Student: The target is a four helix bundle protein with this sequence: MSNVYTRNRKKTPFDVLANAEKLQDLVTLYVMNERYVPKKWRFMIGQDLIKKIDELNDNIIAANSIYAMSEQDLASRKAYAQKAIANGYQLQRKLSRLIRCVPSATAASLEEITSLLSQEIDDLKGWKKNDKIRAR

The starting minibinder is: SKEEKDEIVEQLKFGYKLIQQAIAAGNKEQLRRLLKRLVEAIGEYLGVSPEDVEKARKELDSANFDELKEKFKEYGKIYKKIVKDNENN

Predicted structure:
């Protein structure tokens, strides 16, 4: 359970990591739930959604694996964060297509996913912008 | 600055909670990722050399789940001292 202050507090890379894990689970479970995404849609549209959330997570994991001790390392972390941001926008577009094409996939049933994805994109932008801070 | 340290402490508190959740879920790889971030945040608060932070992060790469839980206990002692010291200032 969260409260207003939890939702409004300054976001950190911890938020990015937590939300990426949660989004991956939410998207996967949604696509695999036949009440929302019947089997006939899973192969073409469902797989594509899972592929995109996996790419988003892979780029976040790559960024987290780099400790920025040099300008080159910092640039690499920011590049992975930017790729994750692009993955987020691409996933938003694919979710819109899911809603348009699959009758049982509604905006209401996807609200948690779309809200968290929007927040994750914003958090990734913040991480990329603030990534100049080193431990020392 | 005091404001920068307060911000780090707030992120440490959140990170600590997330790590407990990863442990309860048995999610080894999320535990590893969150601990790597925790080490960075602790190092930033305490002014630990970048080389020592990187060394601590690399030790997490080969740790199994039980070893990661032991690392969390070690970092947890440091975390609790940080939070207590920050609250007293």
């Amino acid at each position: 359970m969260s409260n207003v202050y939890t939702r409004n507090r300054k976001k950190t890379p911890f938020d990015v990591l937590a939300n990426a894990e949660k989004l991956q689970d939410l998207v996967t479970l949604y696509v695999m739930n036949e009440r929302y995404v019947p089997k006939k849609w899973r192969f073409m549209i469902g797989q594509d959604l899972i592929k995109k959330i996996d790419e988003l997570n892979d780029n976040i994991i790559a960024a987290n694996s780099i400790y920025a001790m040099s300008e080159q390392d910092l640039a690499s972390r920011k590049a992975y964060a930017q790729k994750a941001i692009a993955n987020g926008y691409q996933l938003q577009r694919k979710l819109s297509r899911l809603i348009r094409c699959v009758p049982s996939a509604t905006a209401a049933s996807l609200e948690e996913i779309t809200s968290l994805l929007s927040q994750e994109i914003d958090d990734l932008k913040g991480w990329k912008k603030n990534d100049k801070i080193r431990a020392r | 600055s005091k404001e920068e340290k307060d911000e780090i402490v707030e992120q440490l508190k959140f990170g600590y909670k997330l790590i407990q959740q990863a442990i309860a879920a048995g999610n080894k790889e999320q535990l590893r990722r969150l601990l790597k971030r925790l080490v960075e945040a602790i190092g930033e608060y305490l002014g630990v050399s970048p080389e020592d932070v990187e060394k601590a992060r690399k030790e997490l790469d080969s740790a199994n789940f039980d070893e990661l839980k032991e690392k969390f206990k070690e970092y947890g002692k440091i975390y609790k001292k940080i939070v207590k010291d920050n609250e007293n200032n």

All structures and binding effects discussed here are computed, not measured.

Which better describes the E44M candidate: a stronger predicted binder than the starting sequence, or a weaker one?

Tutor: A far weaker one. Binder E44, in helix 2, only grazes target R134, yet with methionine there the binder has no reliable placement on the target. A negative charge near that arginine may help, though so slight a contact hardly explains the size of the loss. The starting design remains the parent sequence.

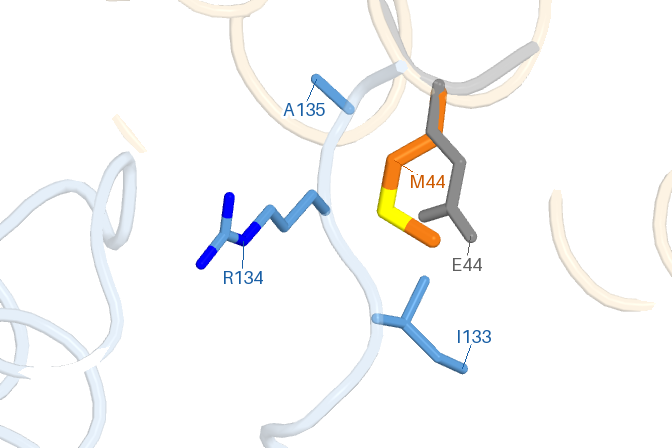
E44M is overlaid on the parent's pose near target I133, R134 and A135, with the old side chain gray, the new one orange and target residues blue. The close-ups each come from a single predicted structure, whose polar contacts are dashed; the text counts only contacts that most of the models share.

Student: Is R37K together with E54G predicted to weaken or strengthen the association with the target?

Tutor: To weaken it greatly. Binder R37, in helix 2, rests against target P13, F14 and L17, while E54, in helix 3, lies against target Y67 and M69. The candidate has no convincing bound structure. Glycine removes a side chain and tends to loosen helices, but its effect cannot be separated from the lysine's. Neither is kept.

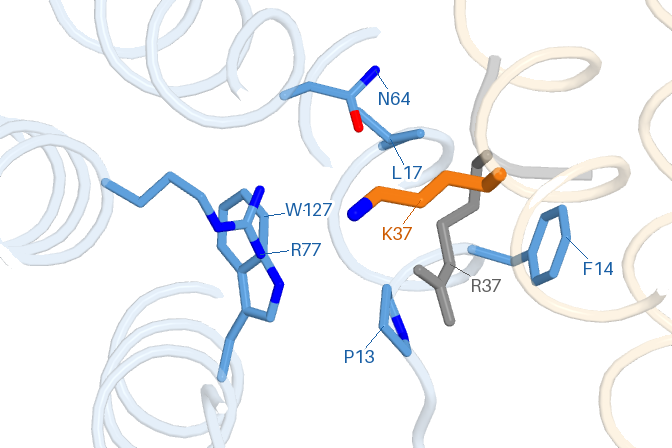
R37K is shown with target P13, F14, L17, N64, R77 and W127.

Student: In terms of predicted binding, is E7N an improvement or a regression over the parent sequence?

Tutor: Neither; it performs on par. Binder E7, in helix 1, forms a salt bridge with target K10, which the neutral asparagine merely touches. The bridge between binder E40 and target R77 also disappears, so neither pairing seems essential. E7 stays.

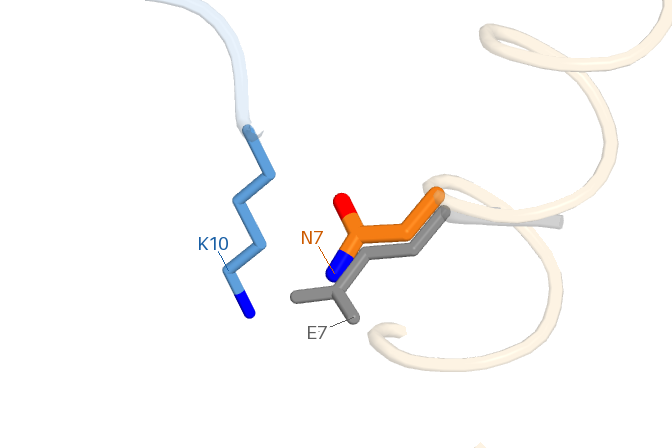
E7N is shown beside target K10.

Student: Is G43R expected to make a stronger binder or a weaker one?

Tutor: A much weaker one. Binder G43, in helix 2, has no lasting contact with the target, and with arginine no dependable complex emerges. The contacts offer no explanation, though a large, positive side chain might fit poorly near target R134 and R136. The glycine stays.

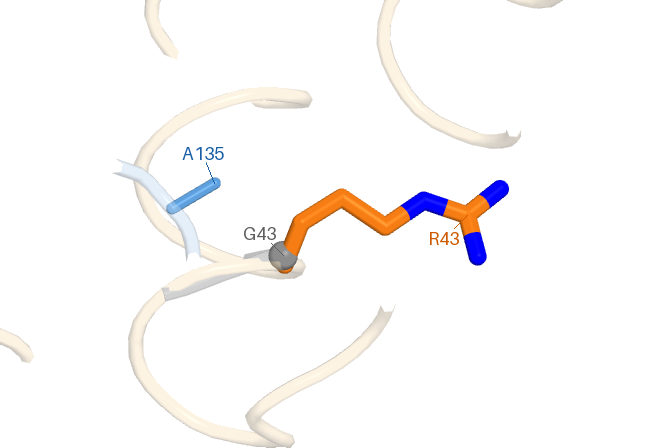
G43R is overlaid on the parent's pose near target A135.

Student: Does P50K weaken or strengthen the modelled association?

Tutor: It weakens it sharply. Binder P50, in helix 3, sits against target M69 and R136, and lysine leaves the binding arrangement uncertain. One plausible reason is repulsion from the arginines in that target loop. The parent sequence keeps P50.

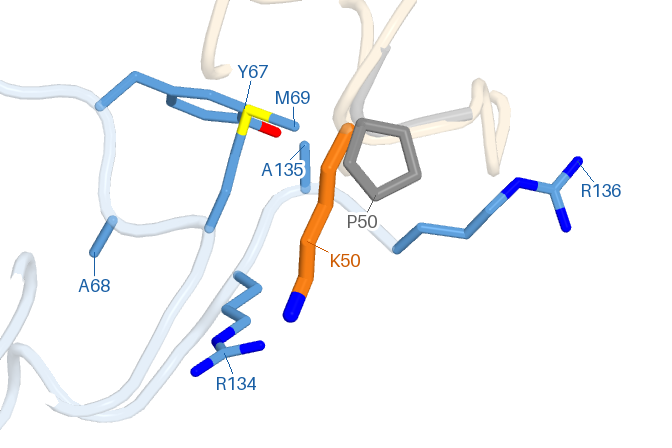
P50K is overlaid on the parent's pose among target Y67, M69, R134 and R136.

Student: Is E54H an improvement or a regression in computed binding?

Tutor: Neither; the two are about level. Histidine lies against target Y67 and M69 just as the glutamate does, although binder E40 loses its salt bridge to target R77. This suggests that position 54 supplies contact surface and does not need a negative charge. The parent sequence is unchanged.

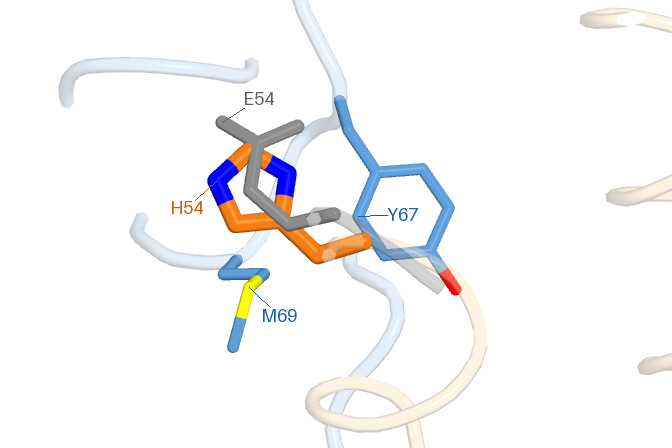
E54H is shown with target Y67 and M69.

Student: Which describes R33A, a stronger or a weaker predicted binder?

Tutor: A stronger one. Binder R33, in helix 2, forms a salt bridge with target E21, touches target I61 and hydrogen-bonds through its backbone to target N64. Alanine gives up the E21 and I61 contacts, keeps the backbone bond and settles against target L17. A small nonpolar group may suit that leucine better than a long, charged one, even at the price of a salt bridge. R33A joins the parent sequence.

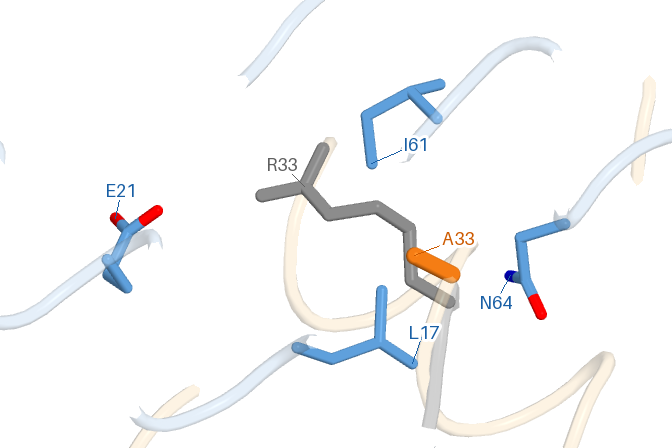
R33A is shown with target L17, E21, I61 and N64.

Student: Does Q30D weaken or strengthen the predicted association of this new parent?

Tutor: It weakens it severely. Binder Q30, in helix 2, hydrogen-bonds to the backbone of target L17 and leans on target E21. With aspartate, no trustworthy bound structure appears. Its side chain is shorter, cannot donate that hydrogen bond and brings negative charge toward E21, any of which could contribute. It is not carried forward.

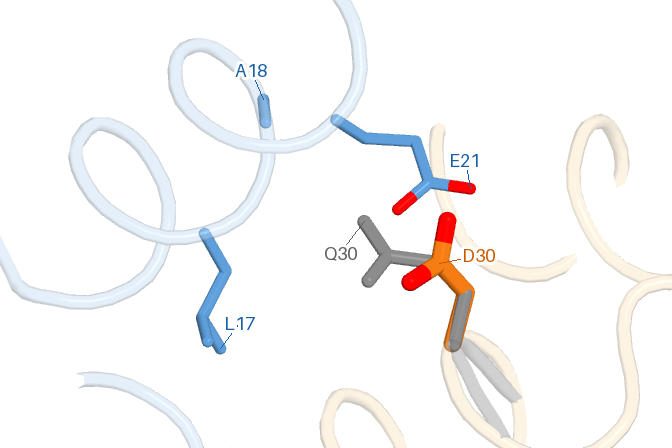
Q30D is overlaid on the parent's pose near target L17, A18 and E21.

Student: For modelled binding, is E40M with R57D an improvement or a regression?

Tutor: A large regression. Binder E40, in helix 2, and R57, in helix 3, both touch target Y67, and R57 also hydrogen-bonds to the backbone of target N64. The candidate finds no well-defined position on the target. Aspartate cannot replace arginine as a donor, and methionine removes a charge, but neither can be blamed alone. Both are set aside.

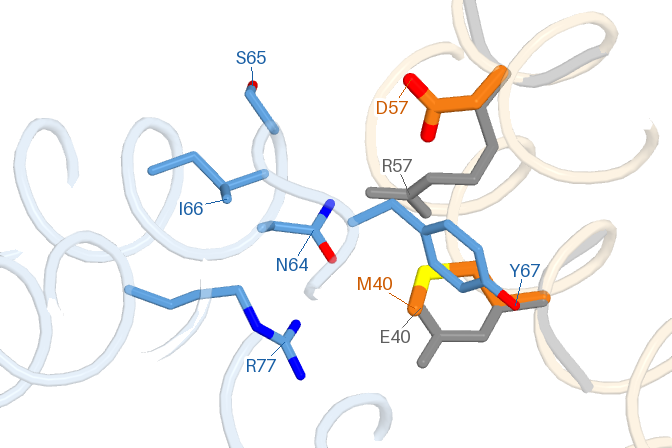
R57D and E40M are overlaid on the parent's pose near target N64, S65, I66, Y67 and R77.

Student: Do F14L and N27M together give a stronger or a weaker binder in the predictions?

Tutor: A weaker one. The binder's F14, in helix 1, contacts the target's F14 and D15, whereas leucine reaches only the target's F14. Binder N27, in a loop, hydrogen-bonds to target E21, whereas methionine just rests against it. Either loss could matter, and the parent sequence takes neither substitution.

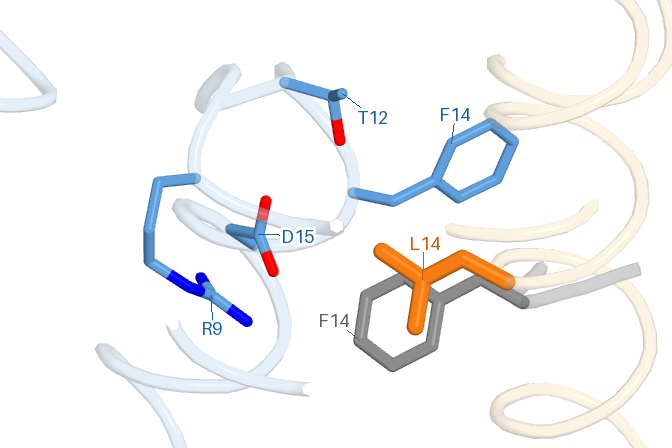
The binder's F14L is shown with target R9, T12, F14 and D15.

Student: Is N27Y on its own expected to weaken or strengthen the association?

Tutor: To weaken it. Like methionine, tyrosine touches target E21 without making the hydrogen bond. Because this substitution stands alone, it is better evidence that a compact donor suits that carboxylate more than extra bulk does. N27 stays.

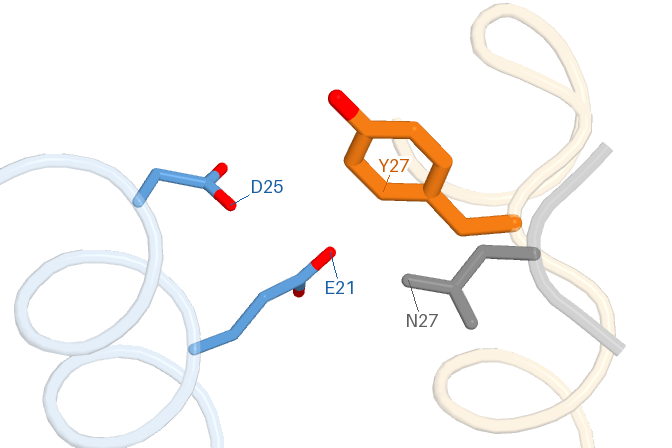
N27Y is shown with target E21 and D25.

Student: In predicted binding, is Q30Y an improvement or a regression?

Tutor: An improvement. Tyrosine gives up glutamine's hydrogen bond to the backbone of target L17 and spreads across target L17, A18 and E21. Elsewhere, binder P50 loses contact with target R134. The broad ring probably covers this stretch of helix well enough to outweigh the lost bond, something the short, charged aspartate could not offer. The parent sequence now carries R33A and Q30Y.

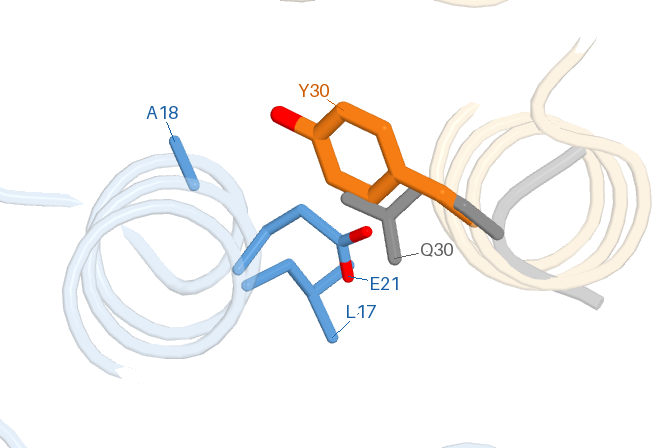
Q30Y is shown with target L17, A18 and E21.

Student: Is the candidate with R37P and L38F computed to be a stronger binder or a weaker one?

Tutor: A stronger binder. Both positions are in helix 2. Proline keeps the arginine's contacts with target P13, F14 and L17 while removing a positive charge close to target R134. Phenylalanine, like the leucine before it, meets target F14. Binder A33 regains contact with target L17, and binder P50 with target R134, while binder K36 loses a hydrogen bond to target S65.

Proline often disrupts a helix, but it appears tolerated here. Less repulsion, a better aromatic fit or both could explain the gain, so neither substitution gets sole credit. Both enter the parent sequence.

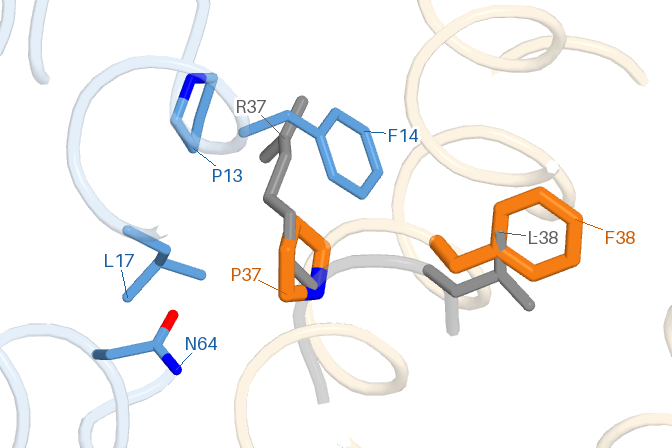
R37P and L38F are shown with target P13, F14, L17 and N64.

Student: Does R57K weaken or strengthen the modelled association?

Tutor: It weakens it. Lysine keeps the hydrogen bond to the backbone of target N64, adds one to that of target I66 and still touches target Y67. Like arginine, it sits near the positive target R77. Binder K36 recovers its bond to target S65, while binder P50 loses touch with target Y67. These contacts do not clearly explain the decline, and they show that added hydrogen bonds need not mean better predicted binding. R57 stays.

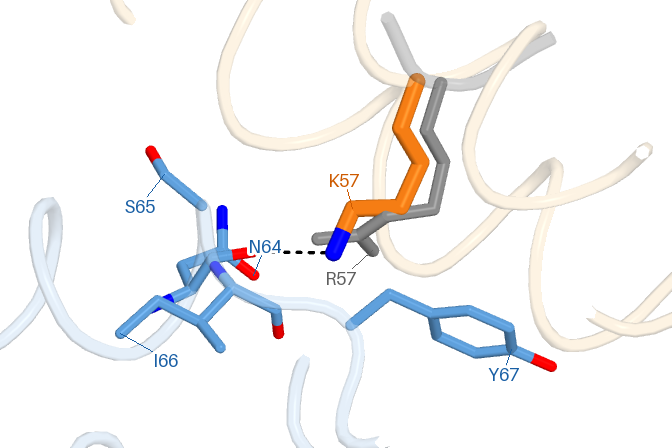
R57K is shown with target N64, S65, I66 and Y67.

Student: Is E40D an improvement or a regression in expected binding?

Tutor: Neither; it roughly matches the parent sequence. Binder E40 now touches target Y67 and forms a salt bridge with target R134. Aspartate preserves both and also nestles against R134, so either length of acidic side chain seems to serve. E40 is retained.

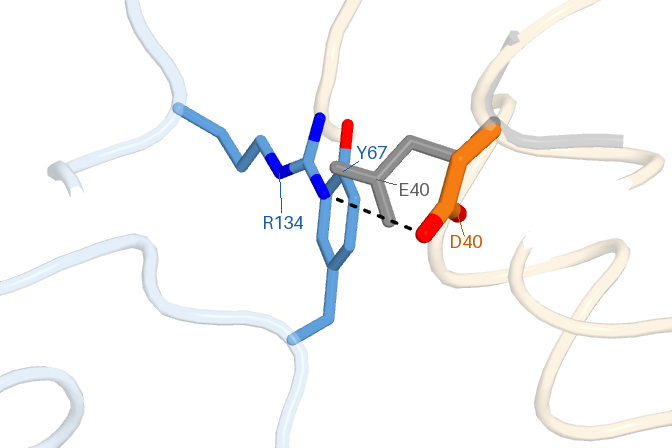
E40D is shown with target Y67 and R134.

Student: Which better describes E40D combined with P50Q: a stronger predicted binder, or a weaker one?

Tutor: Neither; it is predicted to bind about equally well. Aspartate again keeps the contact with target Y67 and the bridge to target R134. Binder P50 lies against target Y67, M69, R134, A135 and R136; glutamine keeps all but A135 and adds a hydrogen bond to Y67. Since E40D alone changes little, glutamine appears tolerated. That fits the idea that lysine's trouble at position 50 is its charge, although the parents differ. Neither substitution is adopted.

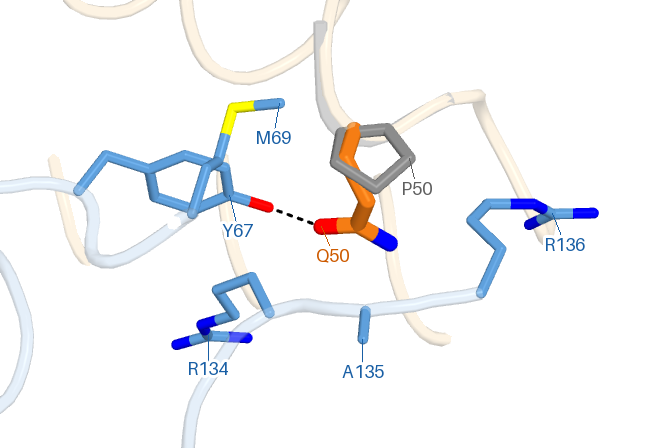
P50Q is shown with target Y67, M69, R134, A135 and R136.

Student: Which design comes out best overall?

Tutor: The one carrying Q30Y, R33A, R37P and L38F. It is predicted to bind far better than the starting design, with a confidently modelled interface.

Its sequence is: SKEEKDEIVEQLKFGYKLIQQAIAAGNKEYLRALLKPFVEAIGEYLGVSPEDVEKARKELDSANFDELKEKFKEYGKIYKKIVKDNENN

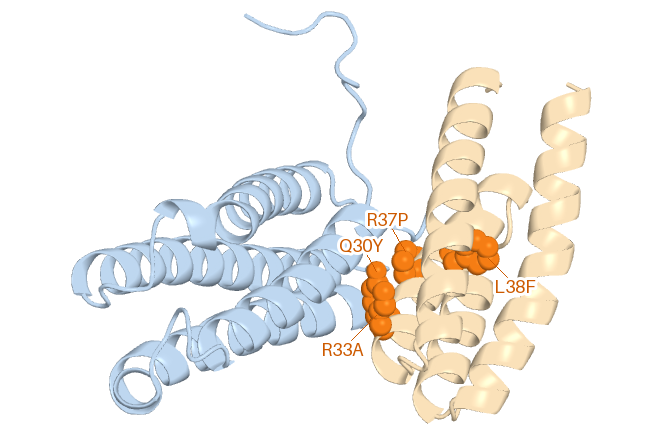
The whole final complex is shown with the target pale blue, the binder pale orange and the side chains of Q30Y, R33A, R37P and L38F as orange spheres.

Student: What does this target want from a binder?

Tutor: The predictions favor largely nonpolar cover over the target's helical patch of P13, F14, L17 and A18. Binder F14, L18 and L34 contribute, along with an aromatic ring at 30, a small side chain at 33, and proline at 37 paired with phenylalanine at 38. At the edge, they favor a compact hydrogen-bond donor at binder position 27 for target E21.

Against the target loops bearing Y67, M69, R134 and R136, they favor an acidic residue at binder position 40, an uncharged proline or glutamine at 50, and a side chain that can lie along the surface at 54, such as glutamate or histidine. Arginine is preferred to lysine at 57, where it reaches the backbone of target N64.

They argue against adding positive charge at binder positions 43 or 50, replacing E44 with methionine, placing aspartate at 30 beside target E21, or trading the hydrogen bond at 27 for bulk.